The binder covered a β-sheet face of a DUF1795 domain-containing protein from Winslowiella, along with a neighboring helix and several loops. This surface mixed aliphatic and aromatic side chains with polar ones, including histidines, glutamines and an arginine.

Target sequence: MEYHIQEGTFSVGEKSWLDNSLNILRNDQDDISIIISRGPIPPDCDFEQAFNQQWSTLREQMGKVKQSAFERVSAGPLRQIRAIEVASEFEHHGQYLFQRQLAVQVPDSAVLLVVTYSSQHAFSEQDLQHWEELKSTLILNATDRTSEP

Starting minibinder, 67 residues: SRARRLLEYIFSNPEAQVLLPFFENNDLYLYIRADGKVYVFKLTKDEVELLGVSDDDDSIYEFFKDN

A model of the two together, with the target as the first chain:
Amino acid sequence: MEYHIQEGTFSVGEKSWLDNSLNILRNDQDDISIIISRGPIPPDCDFEQAFNQQWSTLREQMGKVKQSAFERVSAGPLRQIRAIEVASEFEHHGQYLFQRQLAVQVPDSAVLLVVTYSSQHAFSEQDLQHWEELKSTLILNATDRTSEP
Amino acid sequence: SRARRLLEYIFSNPEAQVLLPFFENNDLYLYIRADGKVYVFKLTKDEVELLGVSDDDDSIYEFFKDN
Repeated sequence: MEYHIQEGTFSVGEKSWLDNSLNILRNDQDDISIIISRGPIPPDCDFEQAFNQQWSTLREQMGKVKQSAFERVSAGPLRQIRAIEVASEFEHHGQYLFQRQLAVQVPDSAVLLVVTYSSQHAFSEQDLQHWEELKSTLILNATDRTSEP
Repeated sequence: SRARRLLEYIFSNPEAQVLLPFFENNDLYLYIRADGKVYVFKLTKDEVELLGVSDDDDSIYEFFKDN
């Protein structure tokens, strides 16, 4: 079984592996980070419910998070990917954090994939355009499959 | 470090969820839910620091002694 990373691939053998990778991209000039994380979708939940649960737990722990309503959006160049978007801001050590998150289900799996676009400054028009471009260019493995009925 | 090993152990857990990742300056903060707990980690260039652990109640208790 091949494991794919940005720089190439290698064999991980025949065992089953849990992939709890974090992908971390930073642009220090613009003070933007993009963090990609993964989590389970519980067997009795769809991905929207799983993301709502995740946020419910987070708000209970932090208390002072200003959050938008969840918005159902379509991602990808053909708008073929169902996703949930949320905007948030919060204060940490007297500094503000501003975020956009996109949550999707990995095709044919019980995995919630979350893309977090984050900064210590309020998003500019360019930042928001960049976020829209990220959403509109998203391609997931196995997205070539026809939509189920 | 003990915090690094705990973080590695948590990431081997199939139920682990990163709730809120963010950078504050060059430090990465992670709130991670696993096994009915929320762990708060601070990752710097050279070390992993556990800032707190809480249950489903609102309690936060120190995992390590202060320096």

The binder's first strand, residues 17 to 24, lay across this surface, with support from its first helix, second strand and loops. All structures and effects on binding described here came from computation, not experiment. Each round changed the incumbent, the best design up to that point.

## Round 1

F11Y with L30A reduced predicted binding. Binder Phe11, in the first helix, had packed against target Asn20 and Leu22, while Leu30, in the second strand, also touched Leu22. The variant had no reliable pose. Adding a hydroxyl and shortening a leucine may have spoiled this shared nonpolar contact, though either change could have been responsible.

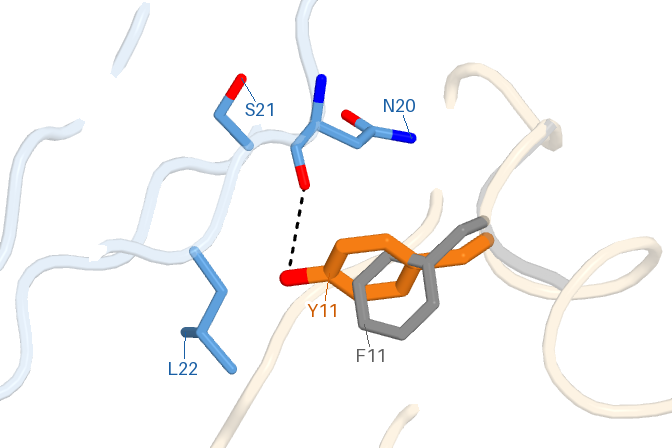
F11Y beside target Asn20, Ser21 and Leu22, with the old side chain gray, the new one orange and target residues blue. In every panel, a dashed line is a polar contact in that particular model; a bond that most other predictions lack is treated as absent in the text.

## Round 2

F23S and L28M together ranked lower. Binder Phe23 had covered target Ile24, Arg26, Ser33 and Ile35, and Leu28, in the second strand, had grazed the two isoleucines. No dependable complex emerged. Serine was probably too small and polar to cover that patch, although the flexible methionine may have contributed.

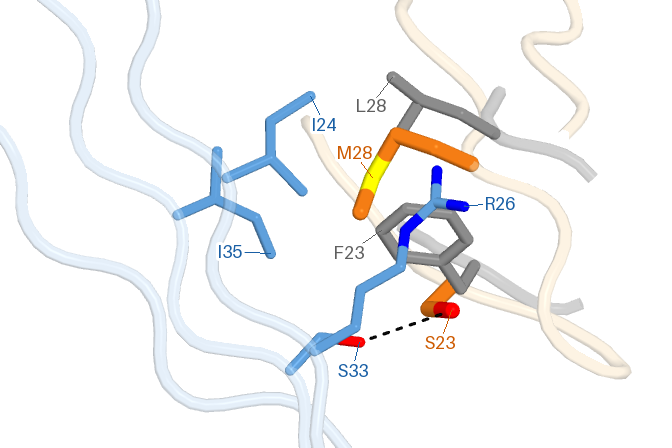
F23S and L28M with target Ile24, Arg26, Ser33 and Ile35.

## Round 3

N13S with N26D improved predicted binding, and both loop changes were kept. Binder Ser13 preserved the backbone hydrogen bond to target Asn20. At binder position 26, aspartate turned a hydrogen bond with target Arg26 into a salt bridge, a plausible source of the gain despite the like charge of target Asp28 nearby. Binder Phe63 also picked up a contact with target Gln67.

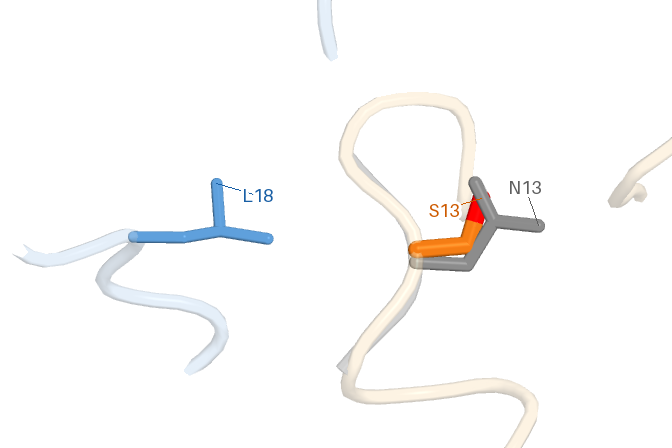
N13S near target Leu18.

## Round 4

The combination of F22V, Y29E and D55P underperformed badly in silico. Binder Phe22 had nestled against target Phe90, His92 and Leu97, with Tyr29 also on His92, and the loop backbone at Asp55 had hydrogen-bonded to target Gln61. The variant could not be placed with confidence. Removing both rings likely undermined the aromatic cluster, and proline may have distorted the loop.

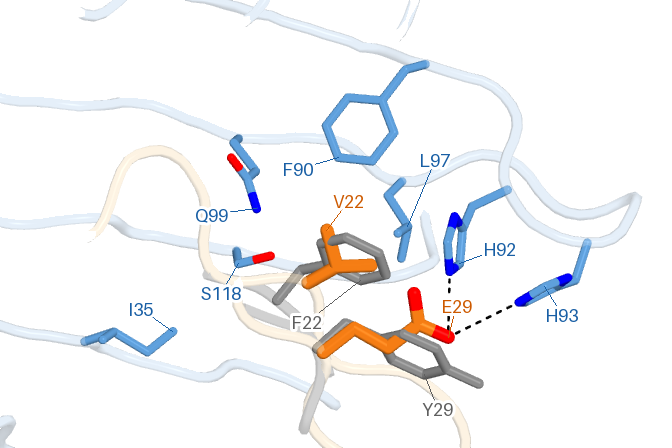
F22V and Y29E amid target residues including Phe90, His92 and Leu97.

## Round 5

Predicted binding fell sharply with L30R and S54E. Binder Leu30 had rested on target Leu22, and Ser54, in a loop, had hydrogen-bonded to target Gln61. The pose became uncertain. Arginine put a charge where leucine had met leucine, and, as with alanine in round 1, the loss of that packing was a reasonable but unproven explanation.

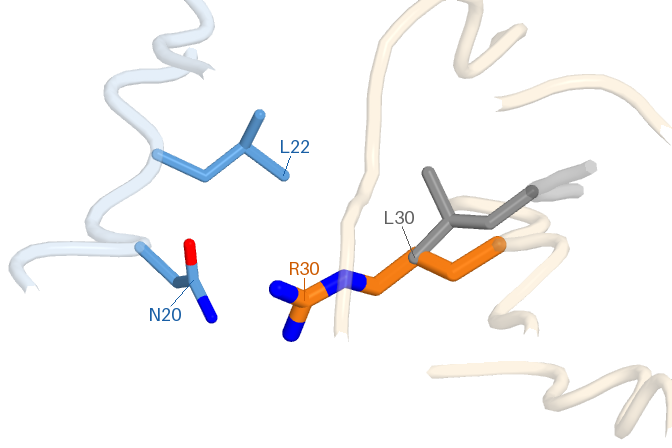
L30R beside target Asn20 and Leu22.

## Round 6

A16V, Q17E and R33N outperformed the incumbent in silico and replaced it. In the binder's loop, Val16 packed on target Asn20, which alanine had only brushed. Glu17 lay against target Pro40 as well as Gln54, whereas Asn33 gave up the arginine's hydrogen bond to target Thr57. Hydrogen bonds from binder Val18 to target Gln54, and from Ser54 and Asp55 to target Gln61, also disappeared. The added packing may have compensated, but the contacts did not clearly explain the gain.

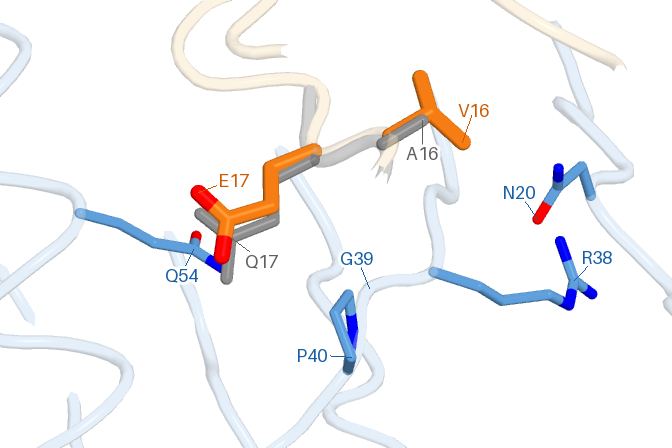
Q17E and A16V with target Asn20, Arg38, Gly39, Pro40 and Gln54.

## Round 7

F23I, N25D and I32L ranked higher, and all were carried forward. Binder Ile23 retained only target Arg26 from the phenylalanine's contacts, but Leu28 now packed on target Ile24, and Phe11 and Val18 on target Leu22. Binder Asp25 kept a backbone hydrogen bond to target Gln120 and lost the one to Arg26, Val16 left target Asn20, and Leu32 made no lasting contact. A smaller hydrophobic residue at 23 may have let its neighbors settle closer.

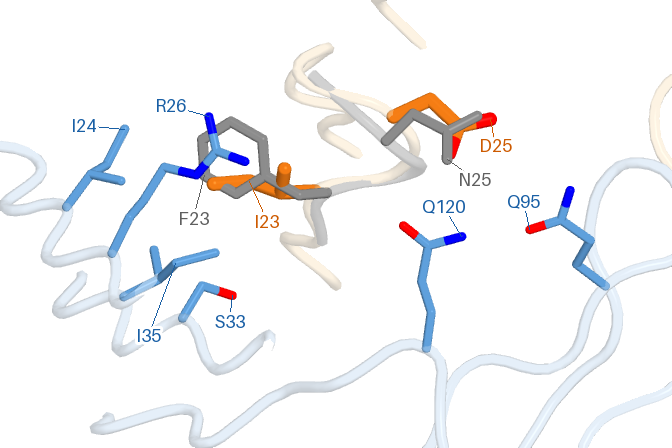
F23I and N25D among target residues including Ile24, Arg26 and Gln120.

## Round 8

P21A, E24L and L51E left predicted binding essentially unchanged, so the incumbent stayed. Binder Ala21 kept the proline's contact with target Ile35 and backbone hydrogen bond to Gln99, but not the contact with Thr116. Leu24 traded the glutamate's hydrogen bonds to target His92 and His93 for packing on His92, Gln95 and Gln120. Binder Glu51, in the fourth strand, took over bonding to both histidines, perhaps offsetting the loss.

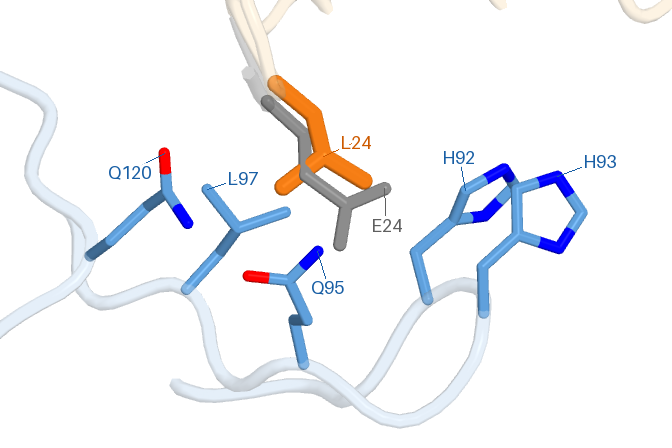
E24L with target His92, His93, Gln95, Leu97 and Gln120.

## Round 9

L19V, P21M, L28M and I60M ranked far lower. Binder Leu19 had lain along the target helix at Gln54, Thr57 and Leu58, Pro21 against target Ile35 and Thr116, and Leu28 against target Ile24; Ile60 had made no steady contact. The model found no convincing pose. Valine may have fallen short of the helix, or methionine may have crowded the proline's site.

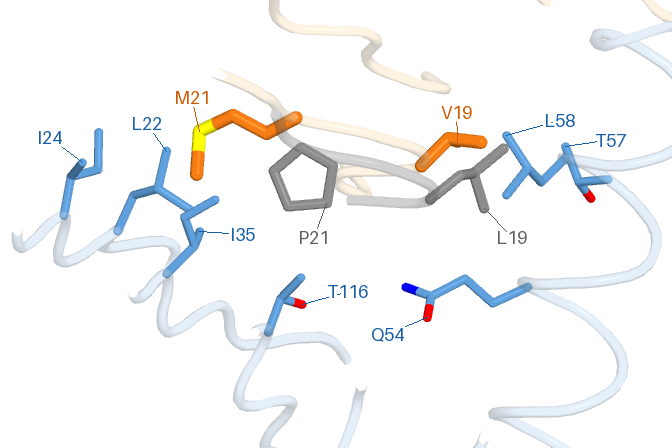
P21M and L19V among target residues including Ile35, Leu58 and Thr116.

## Round 10

F11V, L19I, I23D and L28T greatly reduced predicted binding. All altered hydrophobic binder side chains that had touched the target, at Leu22, the helix, Arg26 and Ile24 respectively, and no reliable pose remained. Aspartate might have seemed a natural partner for target Arg26, but like serine in round 2 it removed nonpolar cover at position 23. The individual effects could not be separated.

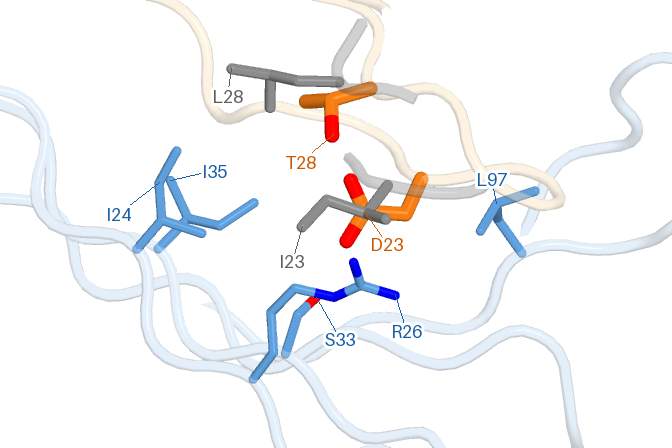
I23D and L28T, laid onto the earlier design's pose, near target Ile24, Arg26, Ser33, Ile35 and Leu97.

## Round 11

F22W with Y31R underperformed by a wide margin in silico. Binder Trp22 still met target Phe90, His92 and Leu97, and Arg31, in the second strand, met target Leu58 and Met62 as tyrosine had. Farther away, binder Pro14, Glu17 and Val18 lost their packing on target Leu18, Pro40 and Leu22. The larger ring may have shifted the strand, or the charge may have sat poorly on a hydrophobic patch: keeping the same neighbors did not guarantee the same fit.

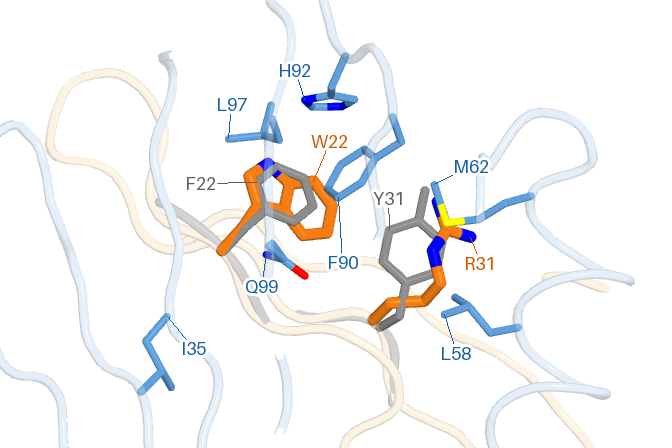
F22W and Y31R among target residues including Leu58, Met62, Phe90 and His92.

## Round 12

Predicted binding improved with F11M, S13K, L51E and F64Y, which formed the new incumbent. Binder Met11 packed on target Asn20 instead of Leu22, and both it and Lys13 kept their backbone hydrogen bonds to Asn20. Glu51 only skimmed target His92 and His93, and Tyr64 had no steady contact. Binder Asp25, though unchanged, gained hydrogen bonds to target Gln95 and Gln120, which may have helped.

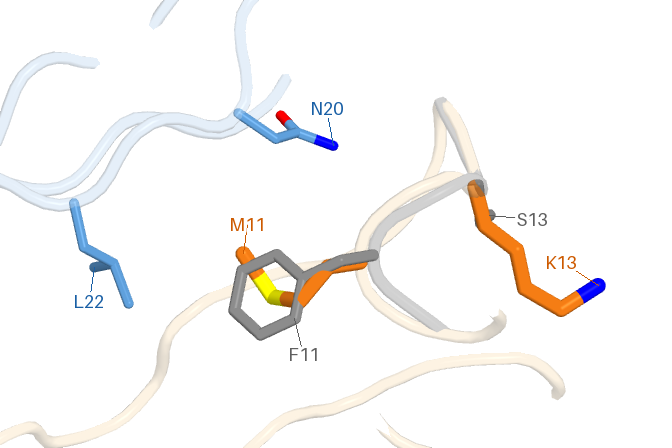
F11M and S13K beside target Asn20 and Leu22.

## Round 13

E15D, P21A and E24L ranked about level with the incumbent and were not adopted. Binder Asp15, like the glutamate, scarcely reached target Pro40. Ala21 and Leu24 behaved as in round 8, and binder Glu51 hydrogen-bonded to target His92, while Asp25 lost a hydrogen bond to target Gln120. Alanine again appeared an adequate stand-in for proline.

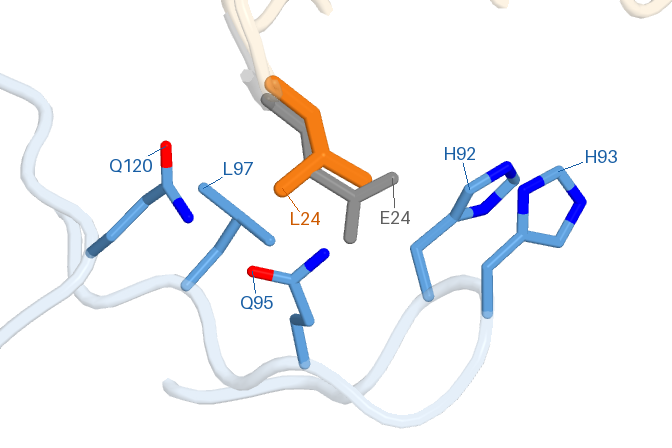
E24L near target His92, His93, Gln95, Leu97 and Gln120.

## Round 14

With I23V and E24L, predicted binding was about the same, and the incumbent remained. Binder Val23 packed on target Ser33 rather than Arg26. Leu24 again exchanged hydrogen bonds to the target histidines for packing, while binder Glu51 bonded to His92. Position 23 thus seemed to accept several hydrophobic shapes.

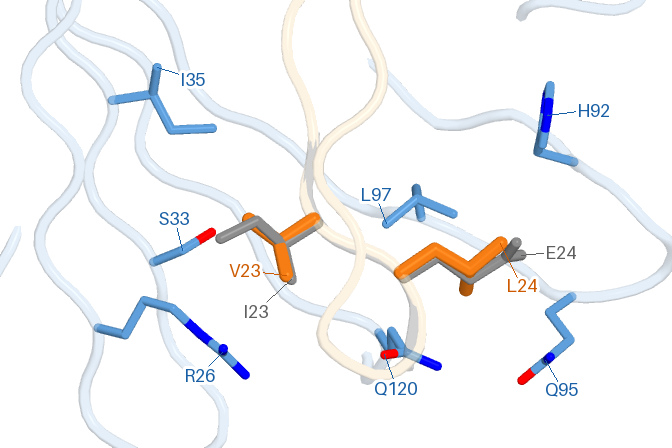
E24L and I23V with target residues including Arg26, Ser33 and His92.

## Round 15

P21Y, F22M, E24D and D25L cut predicted binding steeply, and the pose became unreliable. In the binder, tyrosine brought bulk to the proline's site by target Ile35, and methionine removed the ring beside target Phe90. Aspartate shortened the reach toward the target histidines, and leucine lacked the side-chain oxygens for bonding to target Gln95 and Gln120. Any of these could have mattered.

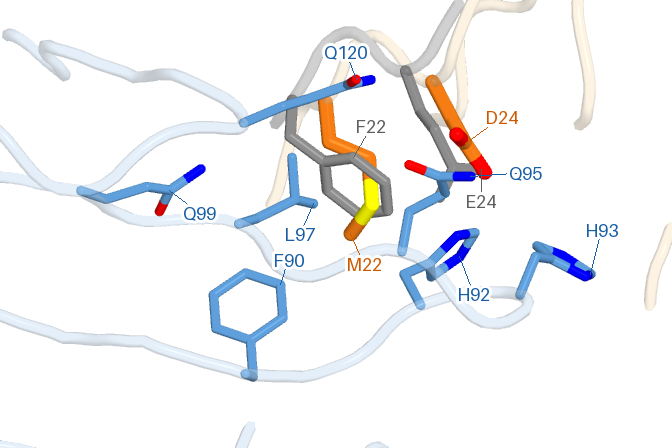
F22M and E24D among target residues including Phe90, His92 and His93.

## Round 16

P21H, D25Q and S54N ranked much lower and gave no trustworthy pose. Binder Ser54 had hardly touched target Gln61, while Asp25 had bonded to target Gln95 and Gln120, and Pro21 had fitted against target Ile35 and Thr116. Histidine joined methionine and tyrosine as larger residues at 21 in poorly ranked variants, suggesting limited room, although none was tested alone.

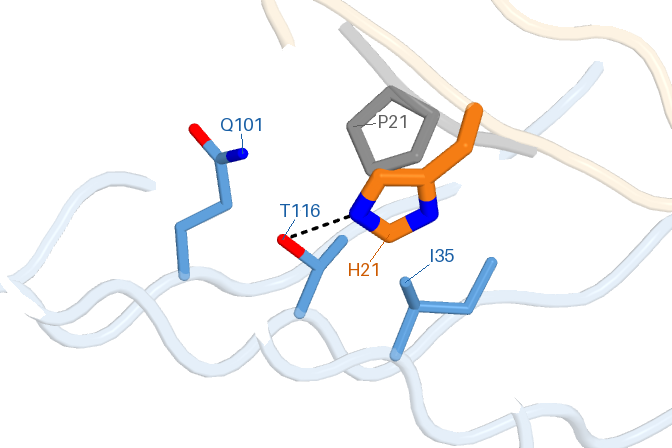
P21H beside target Ile35, Gln101 and Thr116.

## The resulting design

The round 12 design was the best overall. Carrying the changes of rounds 3, 6, 7 and 12, it ranked far higher than the start and had a confidently predicted interface.

Final sequence: SRARRLLEYIMSKPEVEVLLPFIEDDDLYLYLNADGKVYVFKLTKDEVELEGVSDDDDSIYEFYKDN

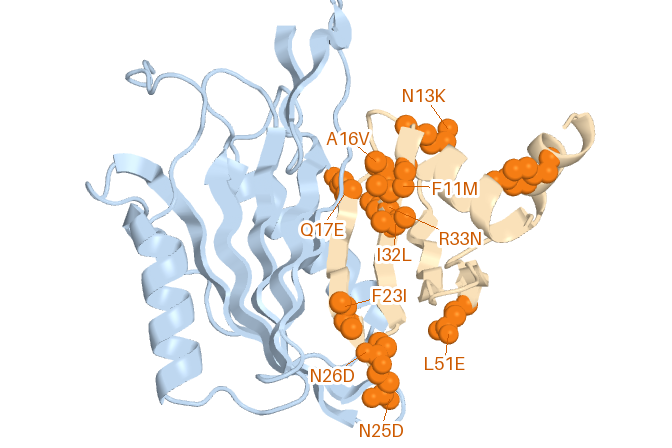
The final complex, with the target pale blue, the binder pale orange and side chains that differ from the start as orange spheres.

Because changes always came in groups, preferences at single positions remained inferences. The predictions favored a hydrophobic first strand on the binder: leucines at 19 and 20 against the target helix, a small proline or alanine at 21 by target Ile35, phenylalanine at 22 against target Phe90, His92 and Leu97, and isoleucine or valine at 23. The binder's second strand backed this up, with Leu28 and Leu30 on target Ile24 and Leu22, Tyr29 on the target histidines, and Tyr31 on target Leu58 and Met62.

At the edges, the predictions favored binder Asp25 by target Gln95 and Gln120, binder Asp26 paired with target Arg26, and backbone hydrogen bonds from positions 11 and 13 to target Asn20. Position 24 accepted glutamate or, with Glu51 present, leucine. They argued against bulk at 21, replacing Phe22, β-branched residues at 19, polar residues at 23, and shrinking or charging the second strand's packing side chains.